# Substitutions in a minibinder against an FkbM domain protein

The target is a methyltransferase FkbM domain-containing protein from Gemmatimonadota.

Target sequence: MSARESGGALKPGPLWFRAARAAIRQLPLGRFRAFHWLLKVPLRPFEDRLGDDAGRMVYRCDLRYVASREMCLTGRYAPHETALLRALLKPGDTLVDVGANLGYFSLVGAAAVGAGGRVVALEPDPRMAAELEENVRRNGLDHVHTVRAAAFDRRGTATLAGYDEAAGNWGVSTLQSAPASPTTFTVECAPLDDLLDDLGIDGVSLVKIDVEGAEQAVLRGMRAGLARGRYRRVMVELHPWTYEDRNAAVREMVEQMEGFGFHGVLADSSPAAVRSALYGRGRLPPMVPFAADTPVEGWPHVLWTLPGSEPS

Starting binder: EEEVYMYVRKSGDMVIFIMKSGDEEKRVYAPRDADPFEVFKEFKKKQKDLSDDDLDYIFYKIFRALPIR

Computed backbone of the complex, before any changes:
């Protein structure tokens, strides 16, 4: 039985916390270091509001979740990706958010596509899916469809490594997205094409994929739809350190997408881009074409676009 | 001059933080529930010439990589 607080209205965070956060947000340097100190004071979950560039959506802020900490401090998450998502989505569009987690990009996308558009948010972890569903409900989003399944290359079940709350009450399950957590779940999985067929969705303006290492399998499950022109743009966060053979994995994904006529670019995630996004400083390097032989460092973001779908 | 990159890898129940600058590489190993500030201090000990901007970037990458829930 859920607590009354989980089923009812949440209160805003304490005034002292919100005041301290406002002061930290004004620092020219060291915002995350200062916020880390603020996080030493434990808080119960509270209702928080995202910034203008995230559609001013509300969410349940539970500072035990890594994503909630960045959302709480900055009013957004992954600001470069947020800006790209907002630039790519127009009113009336359909977004598919694969690996929706707490729902941040689904909420931003829901604001961007408007009530006349659609968002499909996939999250297989039942604990994260519950948070996603509540955040969708909290904003009254009738055009967001949540699905408790993993996009994959086959229908059936799969094992998901979840975070382990018992190991220290901090949920250290998502570090590098590796399945190193002692907690696992059996989850439903299906090709994304099958899940979209079940929902009657024929066209998708943007698929956002962040599945912590299962990117090849997700893309394989999209082949029929790619062949039919279902997908206009695909944005993927790659996790090369999780792949058995990094070069072969990247080559397969690039060859598949190019084989269906997509052109890929690296979204700029360089240190300069990150600092610029966090503080609005410095010069961003240009985006570069992404090909099978492009060197891959860190956790790159790739945008694949069908010709005639590129942003202006 | 040289970009400072931070990469994060999982190794069992430990996290490996890898800082690269030019040809140099420095590593810090931490448990999955480590305090980000302790990892940050270890990098400051290993590399004394980091700019304020590099320090912000380094801490941000560490902060995002140690999910305590």
């Amino acid at each position: 039985m859920s607590a009354r607080e989980s089923g009812g209205a949440l209160k805003p965070g304490p005034l002292w916390f919100r005041a301290a956060r406002a002061a930290i947000r004004q620092l020219p340097l060291g915002r995350f270091r200062a916020f880390h100190w603020l996080l030493k004071v434990p808080l119960r979950p509270f209702e928080d509001r995202l910034g203008d560039d995230a559609g001013r959506m509300v969410y349940r802020c539970d500072l035990r979740y890594v994503a909630s900490r960045e959302m709480c401090l900055t009013g957004r998450y992954a600001p470069h990706e947020t800006a790209l998502l907002r630039a790519l989505l127009k009113p009336g569009d359909t977004l598919v958010d694969v690996g929706a987690n707490l729902g941040y990009f689904s909420l931003v996308g829901a604001a961007a596509v408007g009530a006349g558009g659609r968002v499909v948010a996939l999250e297989p972890d039942p604990r994260m899916a519950a948070e996603l569903e509540e955040n969708v409900r909290r904003n009254g989003l009738d055009h967001v469809h949540t699905v408790r399944a993993a996009a994959f290359d086959r229908r059936g079940t799969a094992t998901l490594a979840g975070y382990d709350e018992a190991a220290g009450n901090w949920g250290v399950s998502t570090l590098q997205s590796a399945p190193a957590s002692p907690t696992t779940f059996t989850v439903e999985c299906a090709p994304l094409d099958d899940l979209l067929d079940d929902l009657g969705i024929d066209g998708v303006s943007l698929v956002k994929i962040d599945v912590e290492g299962a990117e090849q399998a997700v893309l394989r499950g999209m082949r029929a739809g790619l062949a039919r022109g279902r997908y206009r743009r695909v944005m993927v966060e790659l996790h090369p350190w999780t792949y058995e053979d990094r070069n072969a994995a990247v080559r397969e994904m690039v060859e598949q997408m190019e084989g269906f006529g997509f052109h890929g670019v690296l979204a700029d995630s360089s240190p300069a881009a990150v600092r610029s996004a966090l503080y609005g400083r410095g010069r961003l390097p240009p985006m570069v074409p992404f090909a099978a032989d492009t060197p891959v460092e860190g956790w790159p973001h790739v945008l694949w676009t069908l010709p005639g779908s590129e942003p202006s | 001059e040289e970009e400072v990159y931070m990469y994060v890898r999982k190794s069992g129940d430990m996290v490996i933080f890898i800082m690269k600058s030019g040809d140099e590489e420095k590593r810090v190993y931490a448990p999955r529930d480590a305090d980000p500030f302790e990892v940050f201090k270890e990098f400051k000990k290993k590399q004394k010439d980091l700019s304020d901007d590099d320090l912000d970037y380094i801490f941000y990458k560490i902060f995002r990589a140690l999910p305590i829930r």

All structures and binding changes here are computed predictions, unconfirmed by measurement.

## 1. Asp33Asn/Tyr57Asn

In the starting binder, our first incumbent, loop residue Asp33 has no steady partner, while Tyr57 on helix 2 lies against target Pro271, Val274 and Arg275. Does this mutant tend to improve or spoil binding?

Result: Neither, by prediction, so the incumbent stays. Asn57 contacts target Pro271 and hydrogen-bonds to its backbone, while Asn33 grazes target Ala167. New salt bridges from binder Asp53 and Asp56 to target Arg275 may offset the lost ring.

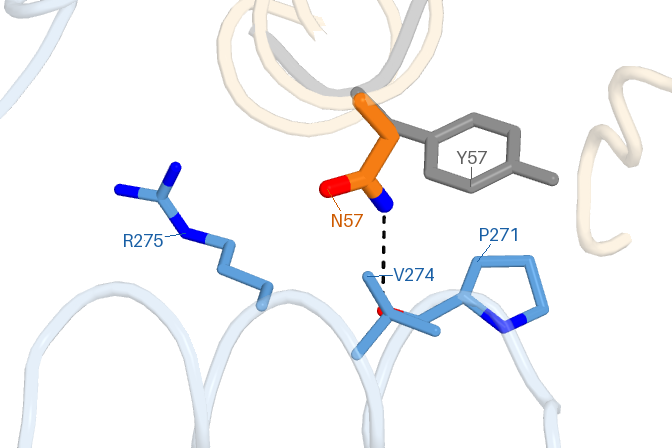
Tyr57Asn, old side chain gray and new orange, with target Pro271, Val274 and Arg275 in blue. Here and below, any dashes link polar atoms that lie close in one sampled model; only those that persist from model to model count as bonds in the text.

## 2. Asp56Tyr/Pro67Val

Binder Asp56, on helix 2, touches target Leu29, hydrogen-bonds to the Gly30 backbone and pairs with Arg33. Binder loop residue Pro67 has no steady contact. Does this mutant weaken or strengthen the grip?

Result: It greatly weakens the predicted grip and is dropped. No reliable binding pose emerges; a bulky ring replacing the aspartate's charge is a plausible cause.

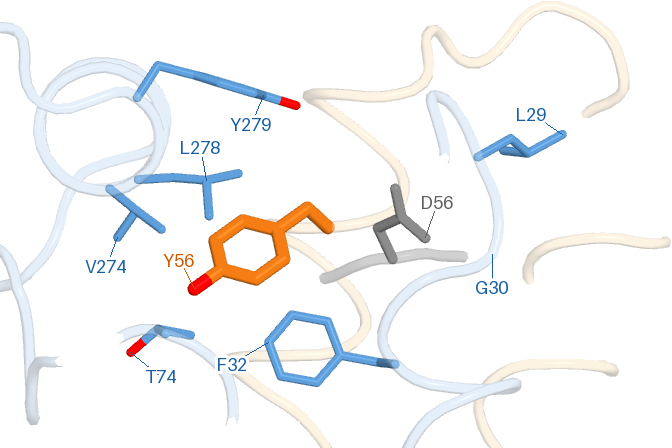
Asp56Tyr among target Leu29, Gly30, Phe32 and Tyr279.

## 3. Tyr7Phe/Tyr57Glu

Binder Tyr7, on strand 1, rests on target Glu297 and Gly298; binder Tyr57 covers target Pro271, Val274 and Arg275. What do these substitutions do to affinity?

Result: They sharply lower predicted affinity, and the incumbent stands. Phe7 keeps its partners, but Glu57 loses target Arg275. Since asparagine is tolerated here, the cost may lie in placing a charge against nonpolar side chains.

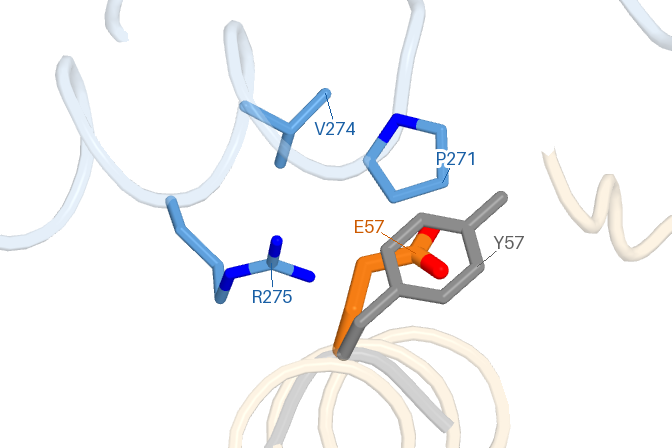
Tyr57Glu beside target Pro271, Val274 and Arg275.

## 4. Asp35Tyr/Pro67Ile

Binder loop residue Asp35 hydrogen-bonds to target His36 and forms a salt bridge with Lys40; binder Pro67 lacks a steady partner. What is the consequence for binding?

Result: Greatly reduced predicted binding, so the mutant is discarded. Tyr35 merely leans on target Lys40, and Ile67 meets target Gly168 and Asn169. Losing the polar bonds may outweigh this packing.

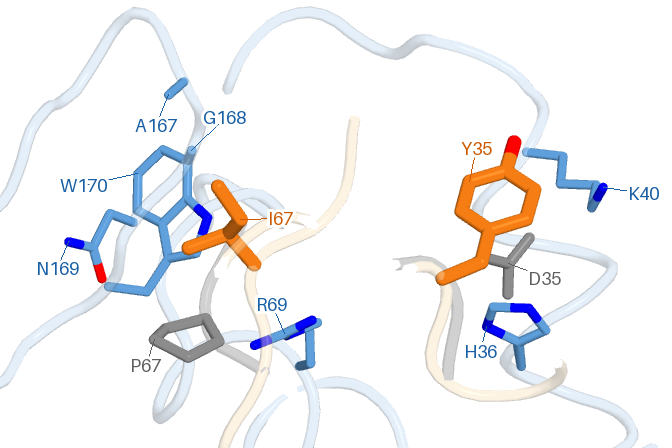
Asp35Tyr/Pro67Ile with target His36, Lys40, Gly168 and Asn169.

## 5. Asp56Glu/Phe63Met

On binder helix 2, Asp56 engages target Leu29, Gly30 and Arg33, and Phe63 nestles against target Phe32, Leu39 and Arg69. Is binding likely to improve or suffer?

Result: It is predicted to suffer, and the incumbent stays. Glu56 keeps its partners and adds a hydrogen bond to target Tyr279, but Met63 retains only target Phe32. Lost aromatic packing probably contributes.

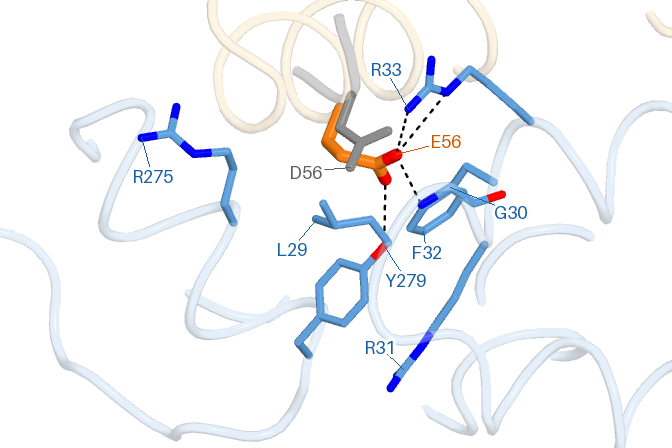
Asp56Glu with target Leu29, Gly30, Arg33 and Tyr279.

## 6. Asp54Glu/Phe59Trp

On the same binder helix, Asp54 pairs with target Arg275, and Phe59 sits against target Phe32, Arg33 and His36. Do larger side chains weaken or strengthen the grip?

Result: They weaken the modelled grip and are not kept. Glu54 loses the salt bridge, while Trp59 keeps its partners and hydrogen-bonds to target Phe32's backbone. Either the lost bridge or the indole's bulk could be responsible.

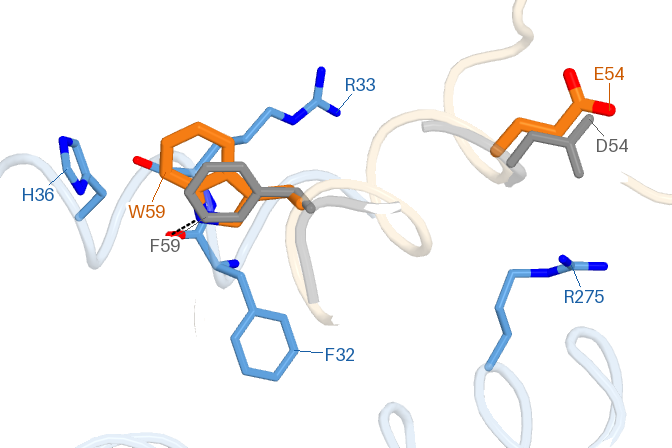
Asp54Glu/Phe59Trp with target Phe32, Arg33, His36 and Arg275.

## 7. Arg64Thr/Leu66Ala

Binder Arg64, on helix 2, pairs with target Glu70 and hydrogen-bonds to Tyr77; binder loop residue Leu66 brushes target Arg69. What does shortening both do to affinity?

Result: Nothing meaningful; predicted affinity holds steady and the incumbent remains. Thr64 rests against target Glu70 and Ala66 grazes target Val66, suggesting that the arginine's polar bonds are dispensable.

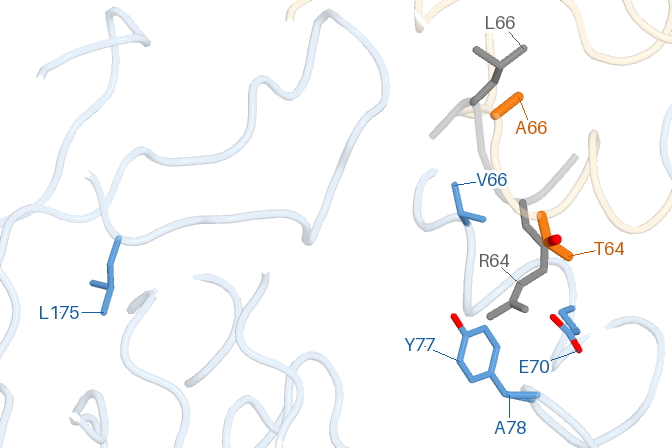
Arg64Thr/Leu66Ala near target Val66, Glu70 and Tyr77.

## 8. Glu3Val/Ala65Thr

Binder loop residue Glu3 touches target Pro271 and pairs with Arg275; Ala65, on binder helix 2, has no steady contact. How would you summarise the effect on binding?

Result: Unaltered predicted binding, so neither substitution is kept. Val3 still touches target Pro271, and Thr65 finds no partner. The lost salt bridge appears to matter little.

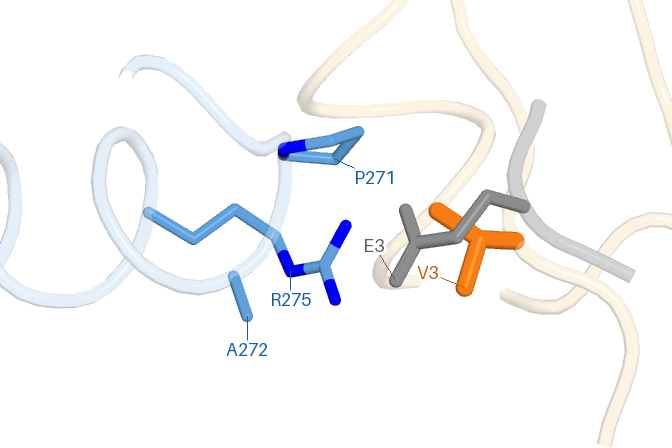
Glu3Val beside target Pro271, Ala272 and Arg275.

## 9. Tyr7Asn/Asp35Glu

Binder Tyr7 lies on target Glu297 and Gly298, and binder Asp35 bonds to target His36 and Lys40. Do these substitutions tend to improve or spoil binding?

Result: They seem to do neither in the prediction, leaving the incumbent in place. Glu35 preserves both polar bonds, whereas Asn7 only skims its partners, so that ring seems unnecessary.

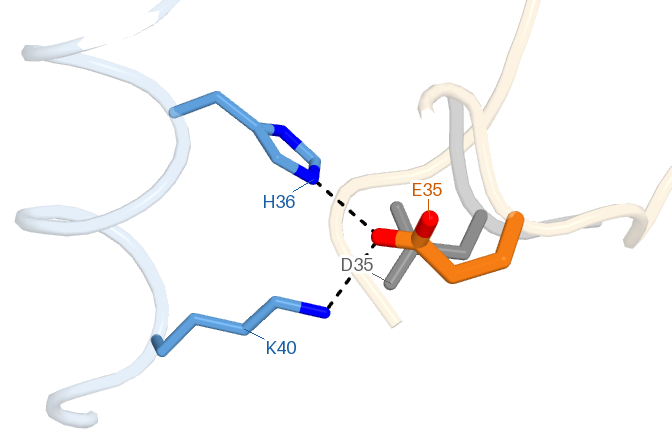
Asp35Glu with target His36 and Lys40.

## 10. Pro67Trp/Arg69Met

Neither Pro67 nor Arg69, in the binder's tail, contacts the target steadily. Does replacing them loosen or tighten the grip?

Result: Neither; the predicted grip is essentially unchanged and the incumbent stays. Trp67 reaches target His36 and Leu39, and Met69 meets target Trp299. However, the binder shifts and helix 2 loses some contacts with target Arg69, Glu70 and Tyr77, perhaps cancelling the gains.

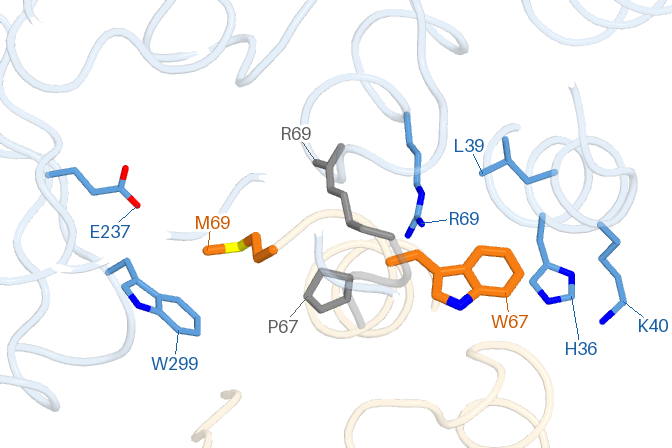
Pro67Trp/Arg69Met, the old binder overlaid on the new pose, with target His36, Leu39, Arg69 and Trp299.

## 11. Lys10Tyr/Phe63Tyr

Binder Lys10, on strand 1, has no steady partner; binder Phe63 contacts target Phe32, Leu39 and Arg69. What do the tyrosines do to affinity?

Result: They lower predicted affinity and are dropped. Tyr10 makes no steady contact and Tyr63 keeps the same neighbours, though binder Phe37 loses target His36. The contacts offer no clear explanation; a hydroxyl may suit this largely nonpolar patch poorly.

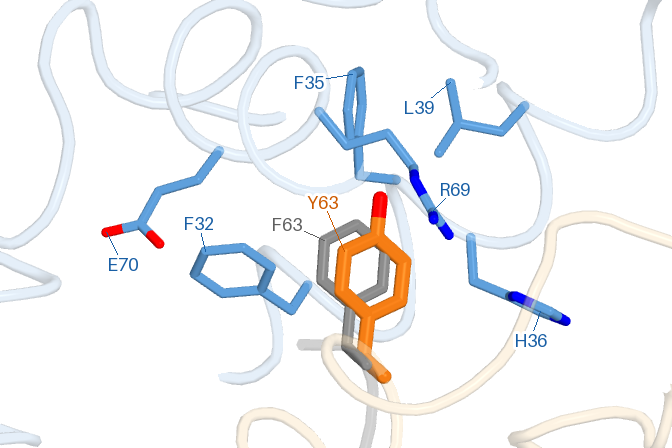
Phe63Tyr among target Phe32, Phe35, Leu39 and Arg69.

## 12. Arg64Leu/Pro67Leu

Binder Arg64 bonds to target Glu70 and Tyr77, while binder Pro67 has no lasting contact. What is the binding consequence of leucine at both?

Result: Reduced predicted binding; the incumbent stands. Leu64 only brushes target Glu70, Leu67 grazes target Arg69, and binder Asp52 loses target Leu29. Threonine at binder position 64 also gives up the polar bonds, so their loss alone is an unlikely explanation.

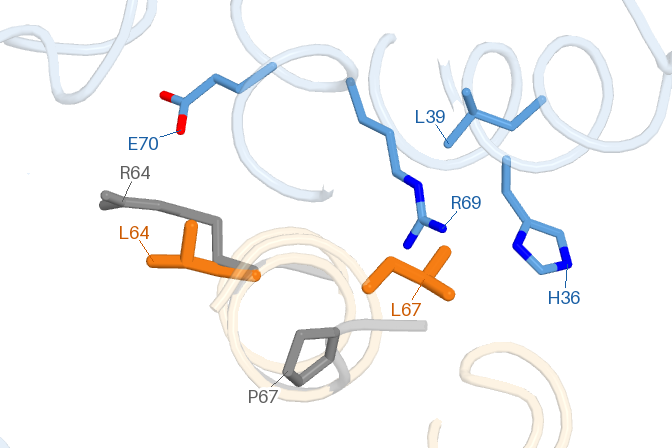
Arg64Leu/Pro67Leu, the old binder overlaid on the new pose, with target His36, Leu39, Arg69 and Glu70.

## 13. Asp56Glu/Pro67Ala

Binder Asp56 holds target Leu29, Gly30 and Arg33; binder Pro67 has no regular partner. Does this pair tend to improve or spoil binding?

Result: It tends to spoil predicted binding and is set aside. Glu56 leaves target Leu29 and adds hydrogen bonds to target Tyr279 and the Arg31 backbone; Ala67 skims target Arg69. The pose shifts, hinting that the longer acid fits less well.

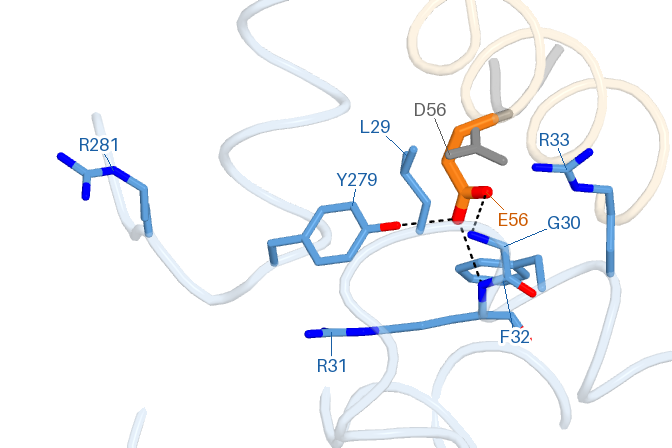
Asp56Glu with target Leu29, Gly30, Arg31, Arg33 and Tyr279.

## 14. Asp13Arg/Pro67Gly

Binder loop residues Asp13 and Pro67 both lack steady target contacts. Does this mutant weaken or strengthen the grip?

Result: It strengthens the predicted grip and becomes the incumbent. Arg13 grazes target Asn169, and Gly67 lightly touches target Val66, Arg69 and Trp170. Such faint contacts explain little; the reversed charge or a more flexible tail might help.

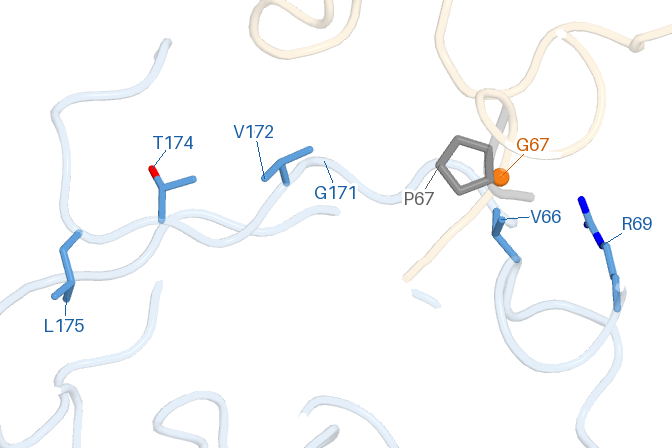
Pro67Gly near target Val66, Arg69 and Gly171.

## 15. Lys10Pro/Phe37Glu

In the new incumbent, Lys10 rests on target Trp299, and Phe37, on helix 1, lies against target Arg33, His36 and Trp37. What does replacing them do to affinity?

Result: Predicted affinity holds steady, so the incumbent stays. Pro10 loses its contact, and Glu37 trades packing for a salt bridge with target Arg33, which may compensate.

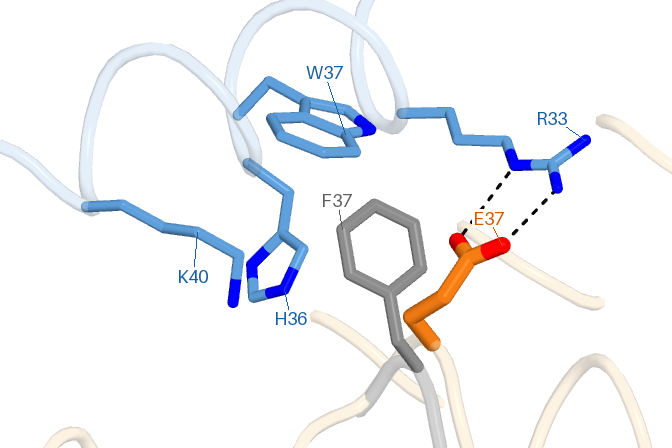
Phe37Glu with target Arg33, His36, Trp37 and Lys40.

## 16. Tyr5Trp/Phe40Leu

Tyr5, on binder strand 1, touches target Pro271; Phe40, on binder helix 1, touches target Arg33. How would you summarise this mutant's binding?

Result: Enhanced predicted binding, and both substitutions are kept. Trp5 spreads across target Ser269, Ser270 and Pro271, while Leu40 scarcely reaches target Arg33. The broader ring may help, though neither substitution is tested alone.

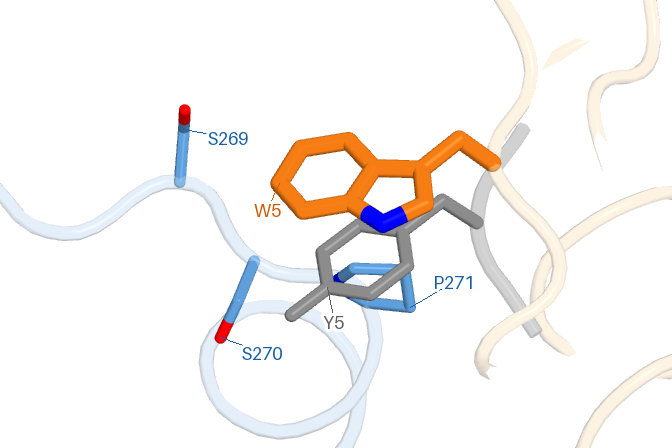
Tyr5Trp beside target Ser269, Ser270 and Pro271.

## What the predictions favor

The best design overall is mutant 16, carrying Tyr5Trp/Asp13Arg/Phe40Leu/Pro67Gly: EEEVWMYVRKSGRMVIFIMKSGDEEKRVYAPRDADPFEVLKEFKKKQKDLSDDDLDYIFYKIFRALGIR

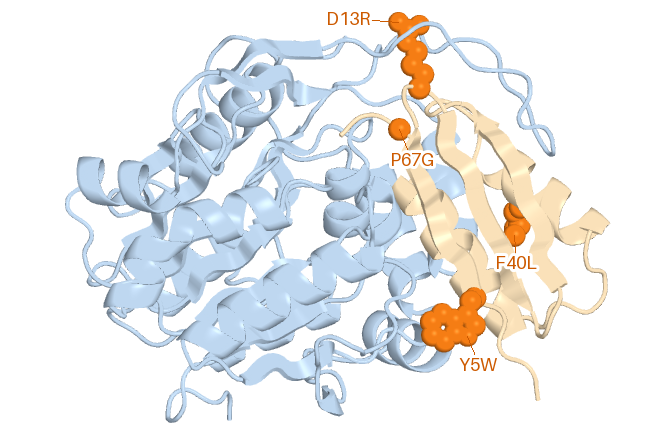
The final complex, target pale blue and binder pale orange, with substituted side chains as orange spheres.

In this confidently modelled interface, binder helix 2 carries the core. The predictions favor keeping its short acid, Asp56, by target Gly30 and Arg33, and phenylalanines at 59 and 63 around target Phe32. Binder Tyr60, never varied, joins that cluster and hydrogen-bonds to target Glu70. Binder position 57 appears to suit an uncharged side chain, and position 35 an acid facing target His36 and Lys40.

At the binder's edges, the predictions favor Trp5 together with Leu40, and Gly67 together with Arg13, which in the final model forms a salt bridge with target Asp164.

Binder substitutions to avoid, with the caution that each is seen only in pairs, are tyrosine at 35 or 56, glutamate at 54, 56 or 57, tryptophan at 59, methionine or tyrosine at 63, and aliphatic replacements for proline at 67.